Edits to a minibinder against a bacterial serine/threonine protein phosphatase

The starting design was a helical minibinder of 70 residues: MDFDFEGITAEEVREILDAAIKRAENHERLRRILKAFGISESNLKEKLERMSEEDLYDLFEEFWEVAREE

Its target was serine/threonine protein phosphatase 1 from the Rhizobium/Agrobacterium group: MDGIPILIRKLIDRVGKRLPGQQGAISSRKVARVPDGVRVYVIGDIHGRADLLAQTFARIDAHEAAHPVEQSITVFLGDYVDRGLRSREVIDQLIERQQNPRVVALRGNHDVSMLRALLDMDVALRWLATGGRETLHAYGIVVPVDVDHDTIHTVIGLAVKRIPASHKAFLERLLPYATIGDYAFLHAGIRPGIALENQSLDDLVAIRQPFLDCAAPHDFMIVHGHTPVSAPDFRPNRINIDTGAYITGNLTCLVLEEDRQFVLRAT

Structure prediction before any mutation:
């Protein structure tokens, strides 16, 4: 009898062999630009991979030194915590990087879940099952194997005490989106047909459809993560840079400058 | 990795989860995940049909992680 991992792989392989979604009409509209003199570095979902984040900062610093620009902006798309082992260190590194005022940190659904879990025990139970256990371990909190509604209050009580106020403040101050030139940056996506300023906060951190299958142009070129892809995905209306870093070891940094879009290389 | 989550619909995710969950009874990590989502053998079909897409894909990502680790 096939085990669960083999069954899941077989079912996924069956689905994955279908052709990628075809778009009937690809807009031939103008190429998206950032303002002259501006370069933007965009970093996808990190999920506790402090090692990859540190390496990415080193690559950005080297690239900036080799290619000076008037204004360099770094944008993080959210999902800093959960799943990976070093979420506390990820937040430490981001707080340090934000001493530079040209660093923009956006809100991901896992970041929201972490804060909500401190206040809502049903959210906490689900959060712990979806990567939050690893986050609490990073703060030195032992989470019981079979945590339930009887034991959850003790675990969350420790979390409230041990998560630094600076880390809670970092999470509370995350932005829902940002715009730079022709680009909008957000964690998950937008609901098509709704102006960016009218998007619900839930959609911005969690939407998949109808956003992912929408072929129509948006008011902005959308740069997002949230839905993992095997390689950065450049589409006429959106760019997805969530390359599943916590599993693959590949943390994507997208570079935007003038009308150019490219991925920062590991070397 | 050679699988993109963008290439899978919510209905396909439900199909995969239905098949995988029926076989998850002896898998400790998956059992704990299901308990956290309030899923049991008796409510599986109803839960998958009524689950928000966000929760559905969250559950799928956890099953995917298990599959890749084993």
């Amino acid at each position: 009898m096939d085990g669960i991992p083999i069954l899941i792989r077989k079912l996924i392989d069956r689905v994955g062999k279908r052709l990628p979604g075809q778009q009937g009409a690809i807009s031939s509209r103008k190429v998206a630009r950032v303002p002259d003199g501006v370069r933007v570095y965009v970093i996808g979902d990190i999920h506790g991979r402090a090692d990859l984040l540190a390496q990415t900062f080193a690559r950005i610093d080297a690239h900036e030194a080799a290619h000076p620009v008037e204004q360099s902006i770094t944008v993080f798309l959210g999902d800093y915590v959960d799943r990976g082992l070093r979420s506390r260190e990820v937040i430490d590194q981001l707080i340090e990087r934000q001493q530079n005022p040209r660093v923009v940190a956006l809100r991901g659904n896992h970041d929201v879940s972490m804060l909500r879990a401190l206040l809502d025990m049903d959210v906490a139970l689900r959060w712990l099952a979806t990567g939050g256990r690893e986050t609490l371990h990073a703060y030195g909190i032992v989470v019981p194997v079979d945590v339930d509604h009887d034991t959850i209050h003790t675990v969350i009580g420790l979390a409230v005490k041990r998560i630094p106020a600076s880390h809670k403040a970092f999470l509370e101050r995350l932005l829902p989106y940002a715009t730079i030139g022709d680009y909008a940056f957000l964690h998950a996506g937008i609901r098509p047909g709704i102006a960016l300023e009218n998007q619900s906060l839930d959609d911005l951190v969690a939407i998949r459809q109808p956003f992912l299958d929408c072929a129509a142009p948006h008011d902005f070129m959308i740069v997002h993560g949230h839905t993992p892809v095997s390689a950065p995905d450049f589409r006429p209306n959106r760019i997805n840079i969530d390359t599943g870093a916590y599993i693959t070891g590949n943390l994507t940094c997208l570079v935007l400058e003038e009308d150019r879009q490219f991925v920062l290389r590991a070397t | 990795m050679d699988f993109d989550f963008e290439g899978i619909t919510a209905e396909e995710v439900r199909e995969i989860l239905d098949a995988a969950i029926k076989r998850a009874e002896n898998h400790e990590r998956l059992r704990r995940i299901l308990k956290a989502f309030g899923i049991s053998e008796s409510n599986l079909k109803e839960k998958l049909e009524r689950m928000s897409e966000e929760d559905l894909y969250d559950l799928f990502e956890e099953f995917w992680e298990v599959a890749r680790e084993e």

All structures and binding outcomes described here were predicted, and none was tested by experiment. The binder's N-terminal loop lay along target residues T227 to S230, while its first and fourth helices met the target's N-terminal helix, from I4 to V15. The fourth helix also reached target R83, R126 and R208, and the second helix touched target T130, V145 and D146. Edits always refer to binder residues.

(1) M1T replaced the first residue of the binder, which rested against target T248. The variant showed essentially unchanged predicted binding and was not kept. The threonine found no stable partner, while binder E65 gained a hydrogen bond to target Y246. The methionine's contact appeared dispensable.

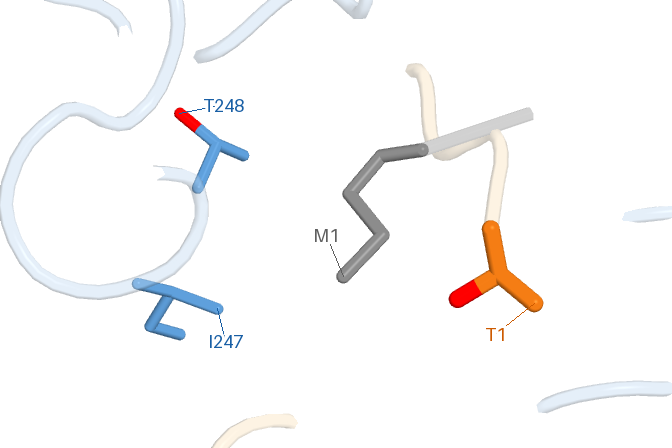
M1T near target I247 and T248, with the old side chain in gray, the new one in orange and target residues in blue. Only one of the repeated predictions is pictured each time, with dashes for its possible hydrogen bonds; only those that persist from model to model count as bonds in the text.

(2) F37Y altered a second-helix residue lying against target R126 and T130, and A67V a fourth-helix residue against target P5 and I8. With both edits made, the binder was predicted to grip far more loosely than the starting design. It could not be placed reliably, so no contacts explained the loss, although added bulk at either site may have been responsible.

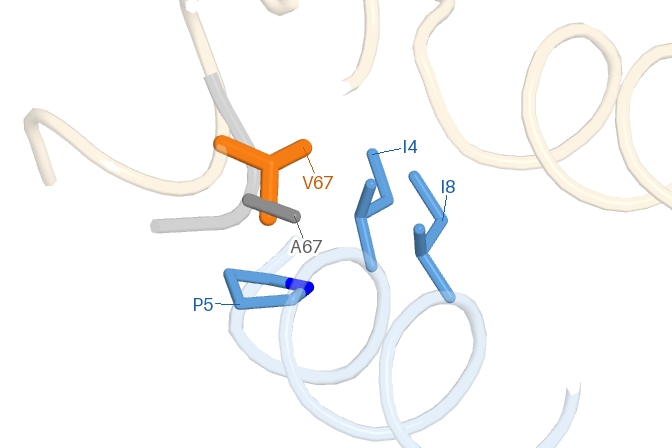
A67V beside target I4, P5 and I8.

(3) E53Q removed the charge from a fourth-helix residue that grazed target Q209. The edit had no appreciable effect on computed binding and was set aside. The glutamine packed against Q209 and hydrogen-bonded to its backbone, apparently to little benefit.

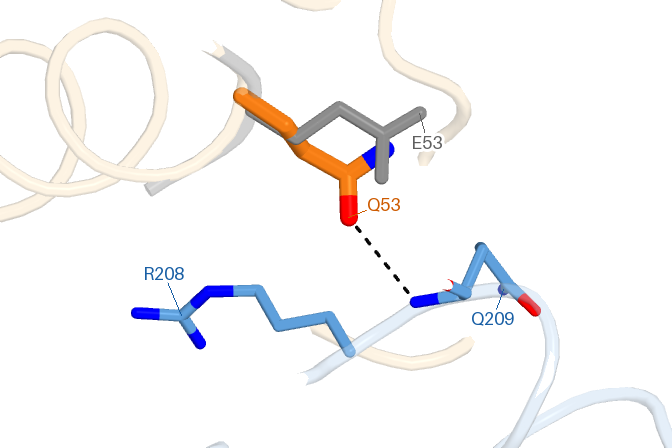
E53Q with target R208 and Q209.

(4) E12F replaced a first-helix glutamate that touched target V15 and formed a salt bridge with target R18. The variant showed poorer predicted binding. Its pose was uncertain, but phenylalanine cannot form that salt bridge, which plausibly contributed.

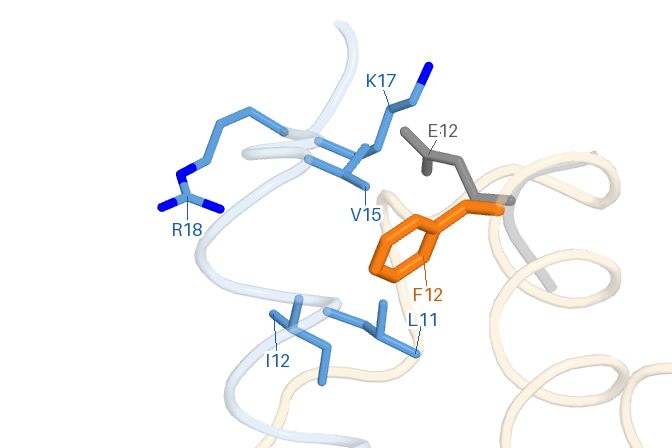
E12F among target L11, I12, V15 and R18.

(5) A24Y enlarged a first-helix residue that only brushed target I4. Once it was made, the modelled grip was about as tight as before, and the starting design stood. The tyrosine packed against I4 and hydrogen-bonded to its backbone, but binder F63 lost its packing with target I8, perhaps offsetting the gain.

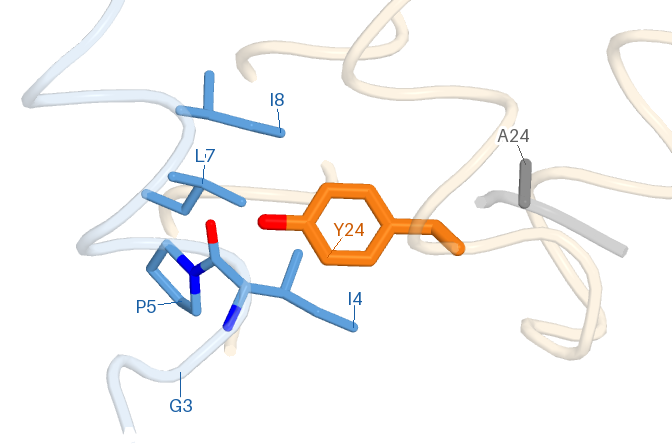
A24Y near target G3, I4, P5 and L7.

(6) E6Q was paired with N26G, at a loop position without lasting target contact. Binder E6, in the N-terminal loop, formed salt bridges with target R235 and R238 but also lay near the acidic D233. The edits improved predicted binding and were carried forward. Q6 hydrogen-bonded to target D233, R238 and N240 and stayed against T227 and V229. A neutral amide probably suited this mixed-charge site by removing repulsion, although a contribution from G26 could not be excluded.

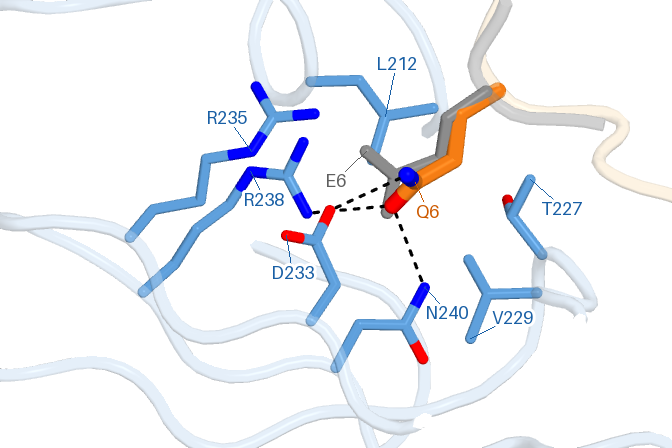
E6Q among target T227, V229, D233, R235, R238 and N240.

(7) D2T changed a loop residue in marginal contact with target R9, I12 and S230, and Q6N shortened the amide bonded to target D233, R238 and N240. The variant showed poorer predicted binding than the best design so far. T2 settled against S230, but N6 retained only the bond to D233, suggesting that asparagine was too short to span the site.

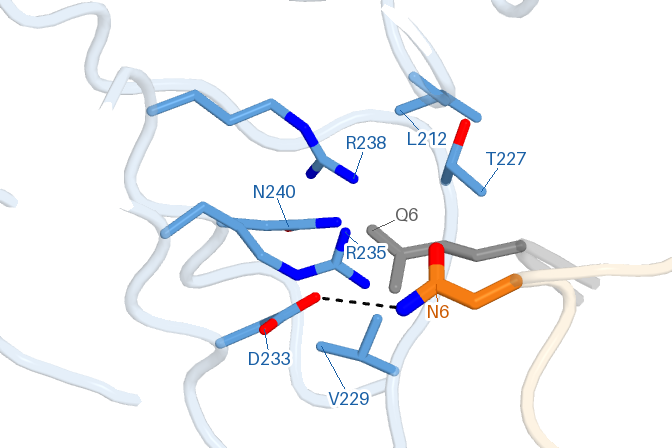
Q6N with target T227, V229, D233, R238 and N240.

(8) E54W replaced a fourth-helix glutamate that hydrogen-bonded to target N109 and touched A206. With this edit, the binder was expected to hold the target far more tightly than the best design so far, and it was retained. The tryptophan packed against target N109, V112, D202, V205 and A206. Its broad ring probably buried a partly hydrophobic patch that glutamate had left mostly uncovered.

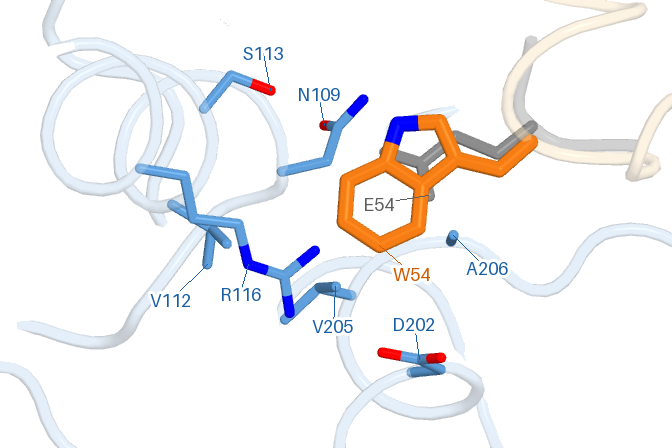
E54W among target N109, V112, D202, V205 and A206.

(9) R32L replaced a second-helix arginine that touched target V145 and paired with D146, and E61D shortened a fourth-helix acid bridging target R83 and R208. Together they improved computed binding, and both were kept. L32 lay against D146, whose salt bridge passed to binder K35, and D61 paired with R208 alone. New packing of binder F5 and I8 against the target's N-terminal helix may have helped, but neither edit could be credited separately.

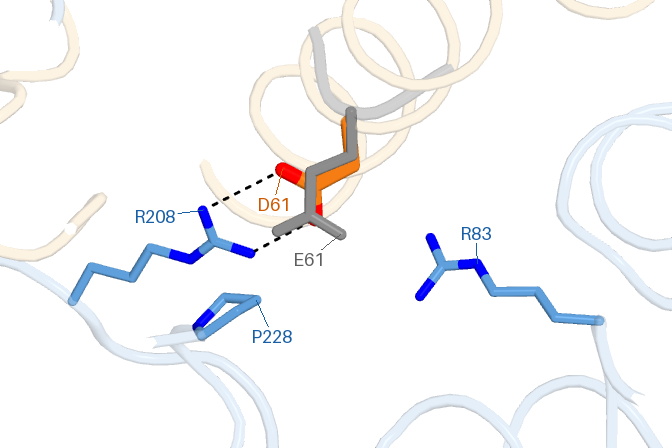
E61D beside target R83, R208 and P228.

(10) G7D changed a loop glycine whose backbone hydrogen-bonded to target R18, and L32R restored arginine where leucine touched target D146. The variant showed poorer modelled binding than the best design so far. D7 sat near the like-charged target D213, R32 touched only V145, and binder F5 lost its backbone bond to target P228. Repulsion or reduced flexibility may have displaced the loop.

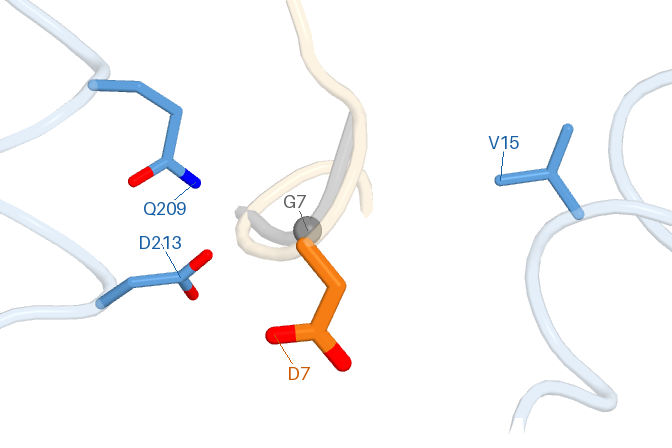
G7D near target V15, Q209 and D213.

(11) F3R replaced a loop residue nestled against target P228, V229, S230 and T248, and A67K replaced the alanine against target P5. Once both were made, the predicted grip was far looser than that of the best design so far. Neither new residue held a contact, and the loop's backbone bonds to S230 and P228 disappeared. Long, charged side chains seemed ill suited to one or both sites.

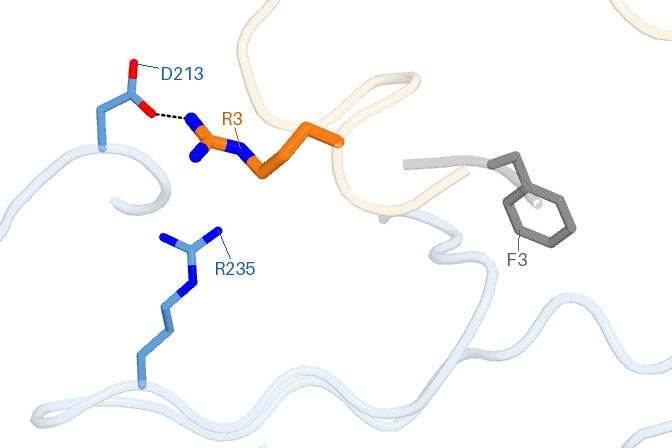
F3R with target D213 and R235, the old binder superposed on the new pose.

(12) F60I and E62R both lay in the fourth helix, where F60 contacted target I8 and L11, and E62 paired with target R83 and touched A129 and T130. The edits greatly weakened predicted binding. No dependable pose emerged, so repulsion from R83 and loss of aromatic packing remained possible explanations only.

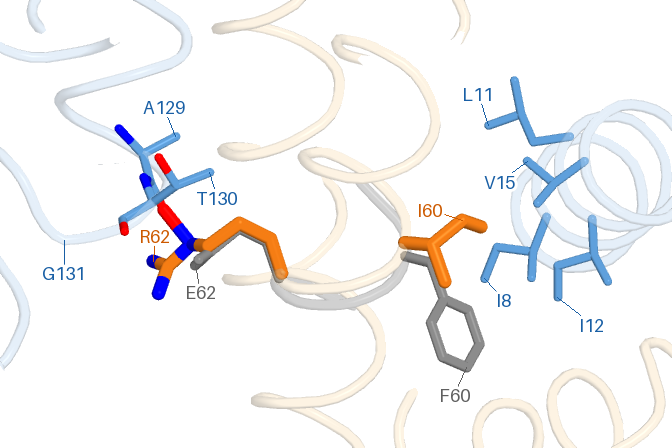
E62R and F60I with target I8, L11, I12, A129 and T130.

(13) D61Y replaced the acid paired with target R208, and A67R the alanine touching target P5. The variant showed poorer computed binding than the best design so far. Y61 lay against target R208 and P228 without a salt bridge, R67 found no lasting partner, and the binder's first helix lost contacts. Either the missing charge at 61 or the bulk at 67 could have been the cause.

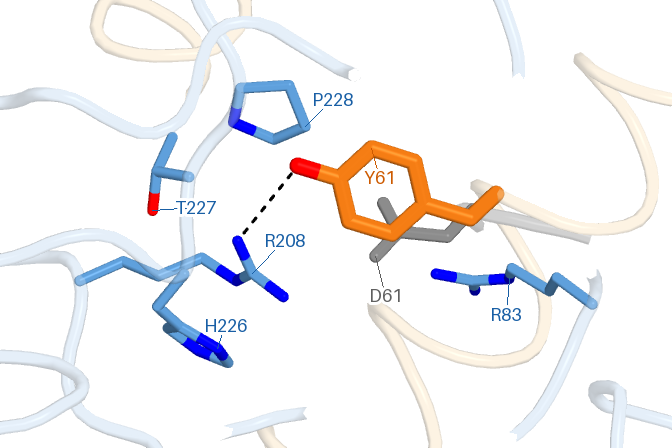
D61Y near target R83, R208 and P228.

(14) W54E and D61E reversed earlier edits, removing the tryptophan from the patch around target V112 and V205 and lengthening the acid paired with target R208. The binder was then predicted to grip far more loosely than the best design so far. E54 touched only target A206, while E61 regained its bridge to target R83. Given variant 8, loss of the tryptophan was probably the main cause.

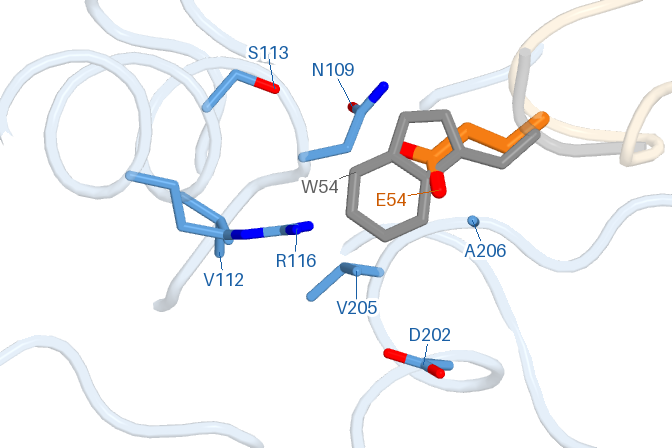
W54E among target N109, V112, D202, V205 and A206.

(15) T9S trimmed a loop residue that skimmed target Q209, and F63A removed a fourth-helix ring that scarcely reached target I8. The pair had little effect on predicted binding and was not adopted. Both new residues remained marginal, suggesting that neither position carried the interface, although some packing against target L11 and I12 was lost elsewhere.

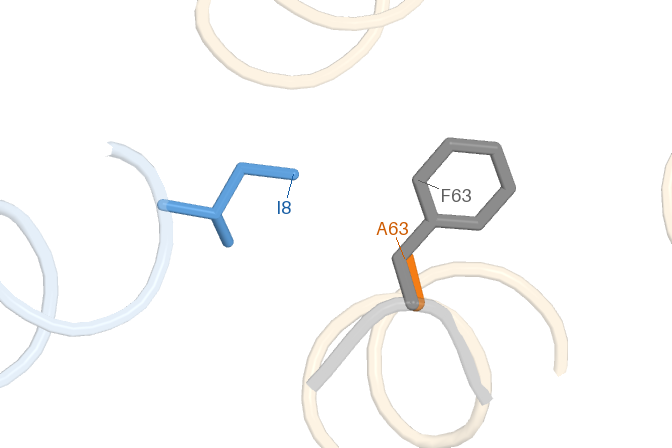
F63A beside target I8.

(16) E65D shortened a fourth-helix acid that packed against target Y246 and hydrogen-bonded to it. The variant showed about the same predicted binding as the best design so far and was not kept. D65 preserved the packing without the hydrogen bond, which either mattered little or was offset by a new one between binder D58 and target N109.

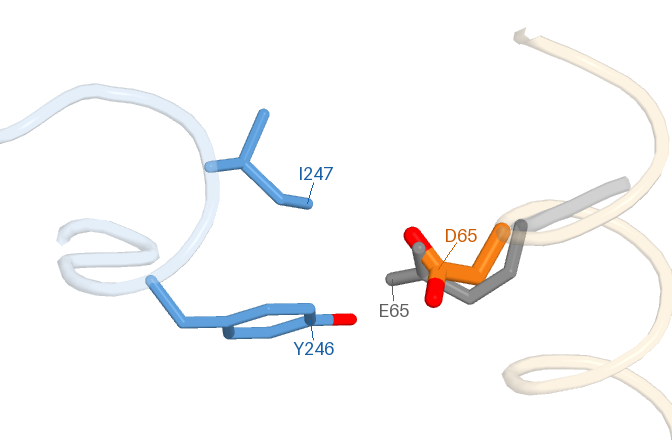
E65D with target Y246 and I247.

The best design overall was variant 9, which carried E6Q, N26G, R32L, E54W and E61D and was predicted to bind far better than the starting design: MDFDFQGITAEEVREILDAAIKRAEGHERLRLILKAFGISESNLKEKLERMSEWDLYDLFDEFWEVAREE

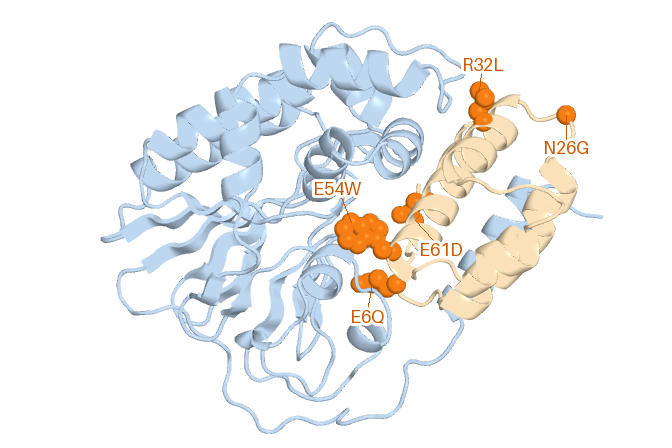
The final complex, with the target in pale blue, the binder in pale orange and side chains that differ from the start as orange spheres.

The predictions most clearly favored a large aromatic side chain at binder position 54, where tryptophan covered target V112, V205 and A206. The other preferences rested mostly on paired edits and were less certain. In the binder's N-terminal loop, they were phenylalanine at 3, a neutral amide with glutamine's reach at 6 and glycine at 7, along with backbone bonds to target P228 and S230. Acids were favored at binder positions 12, 61 and 62, facing target R18, R208 and R83, respectively. Hydrophobic binder residues, including I8, I16, F60 and W64, lined the target's N-terminal helix, while binder L32 and K35 met target D146.

The predictions argued against removing those acids, charging binder positions 3 or 7, or shortening the amide at 6. Every variant that enlarged binder A67 also fared worse, though always alongside another edit. The edits tried at binder positions 1, 9, 24, 53, 63 and 65 made little difference to predicted binding, even when they added a hydrogen bond.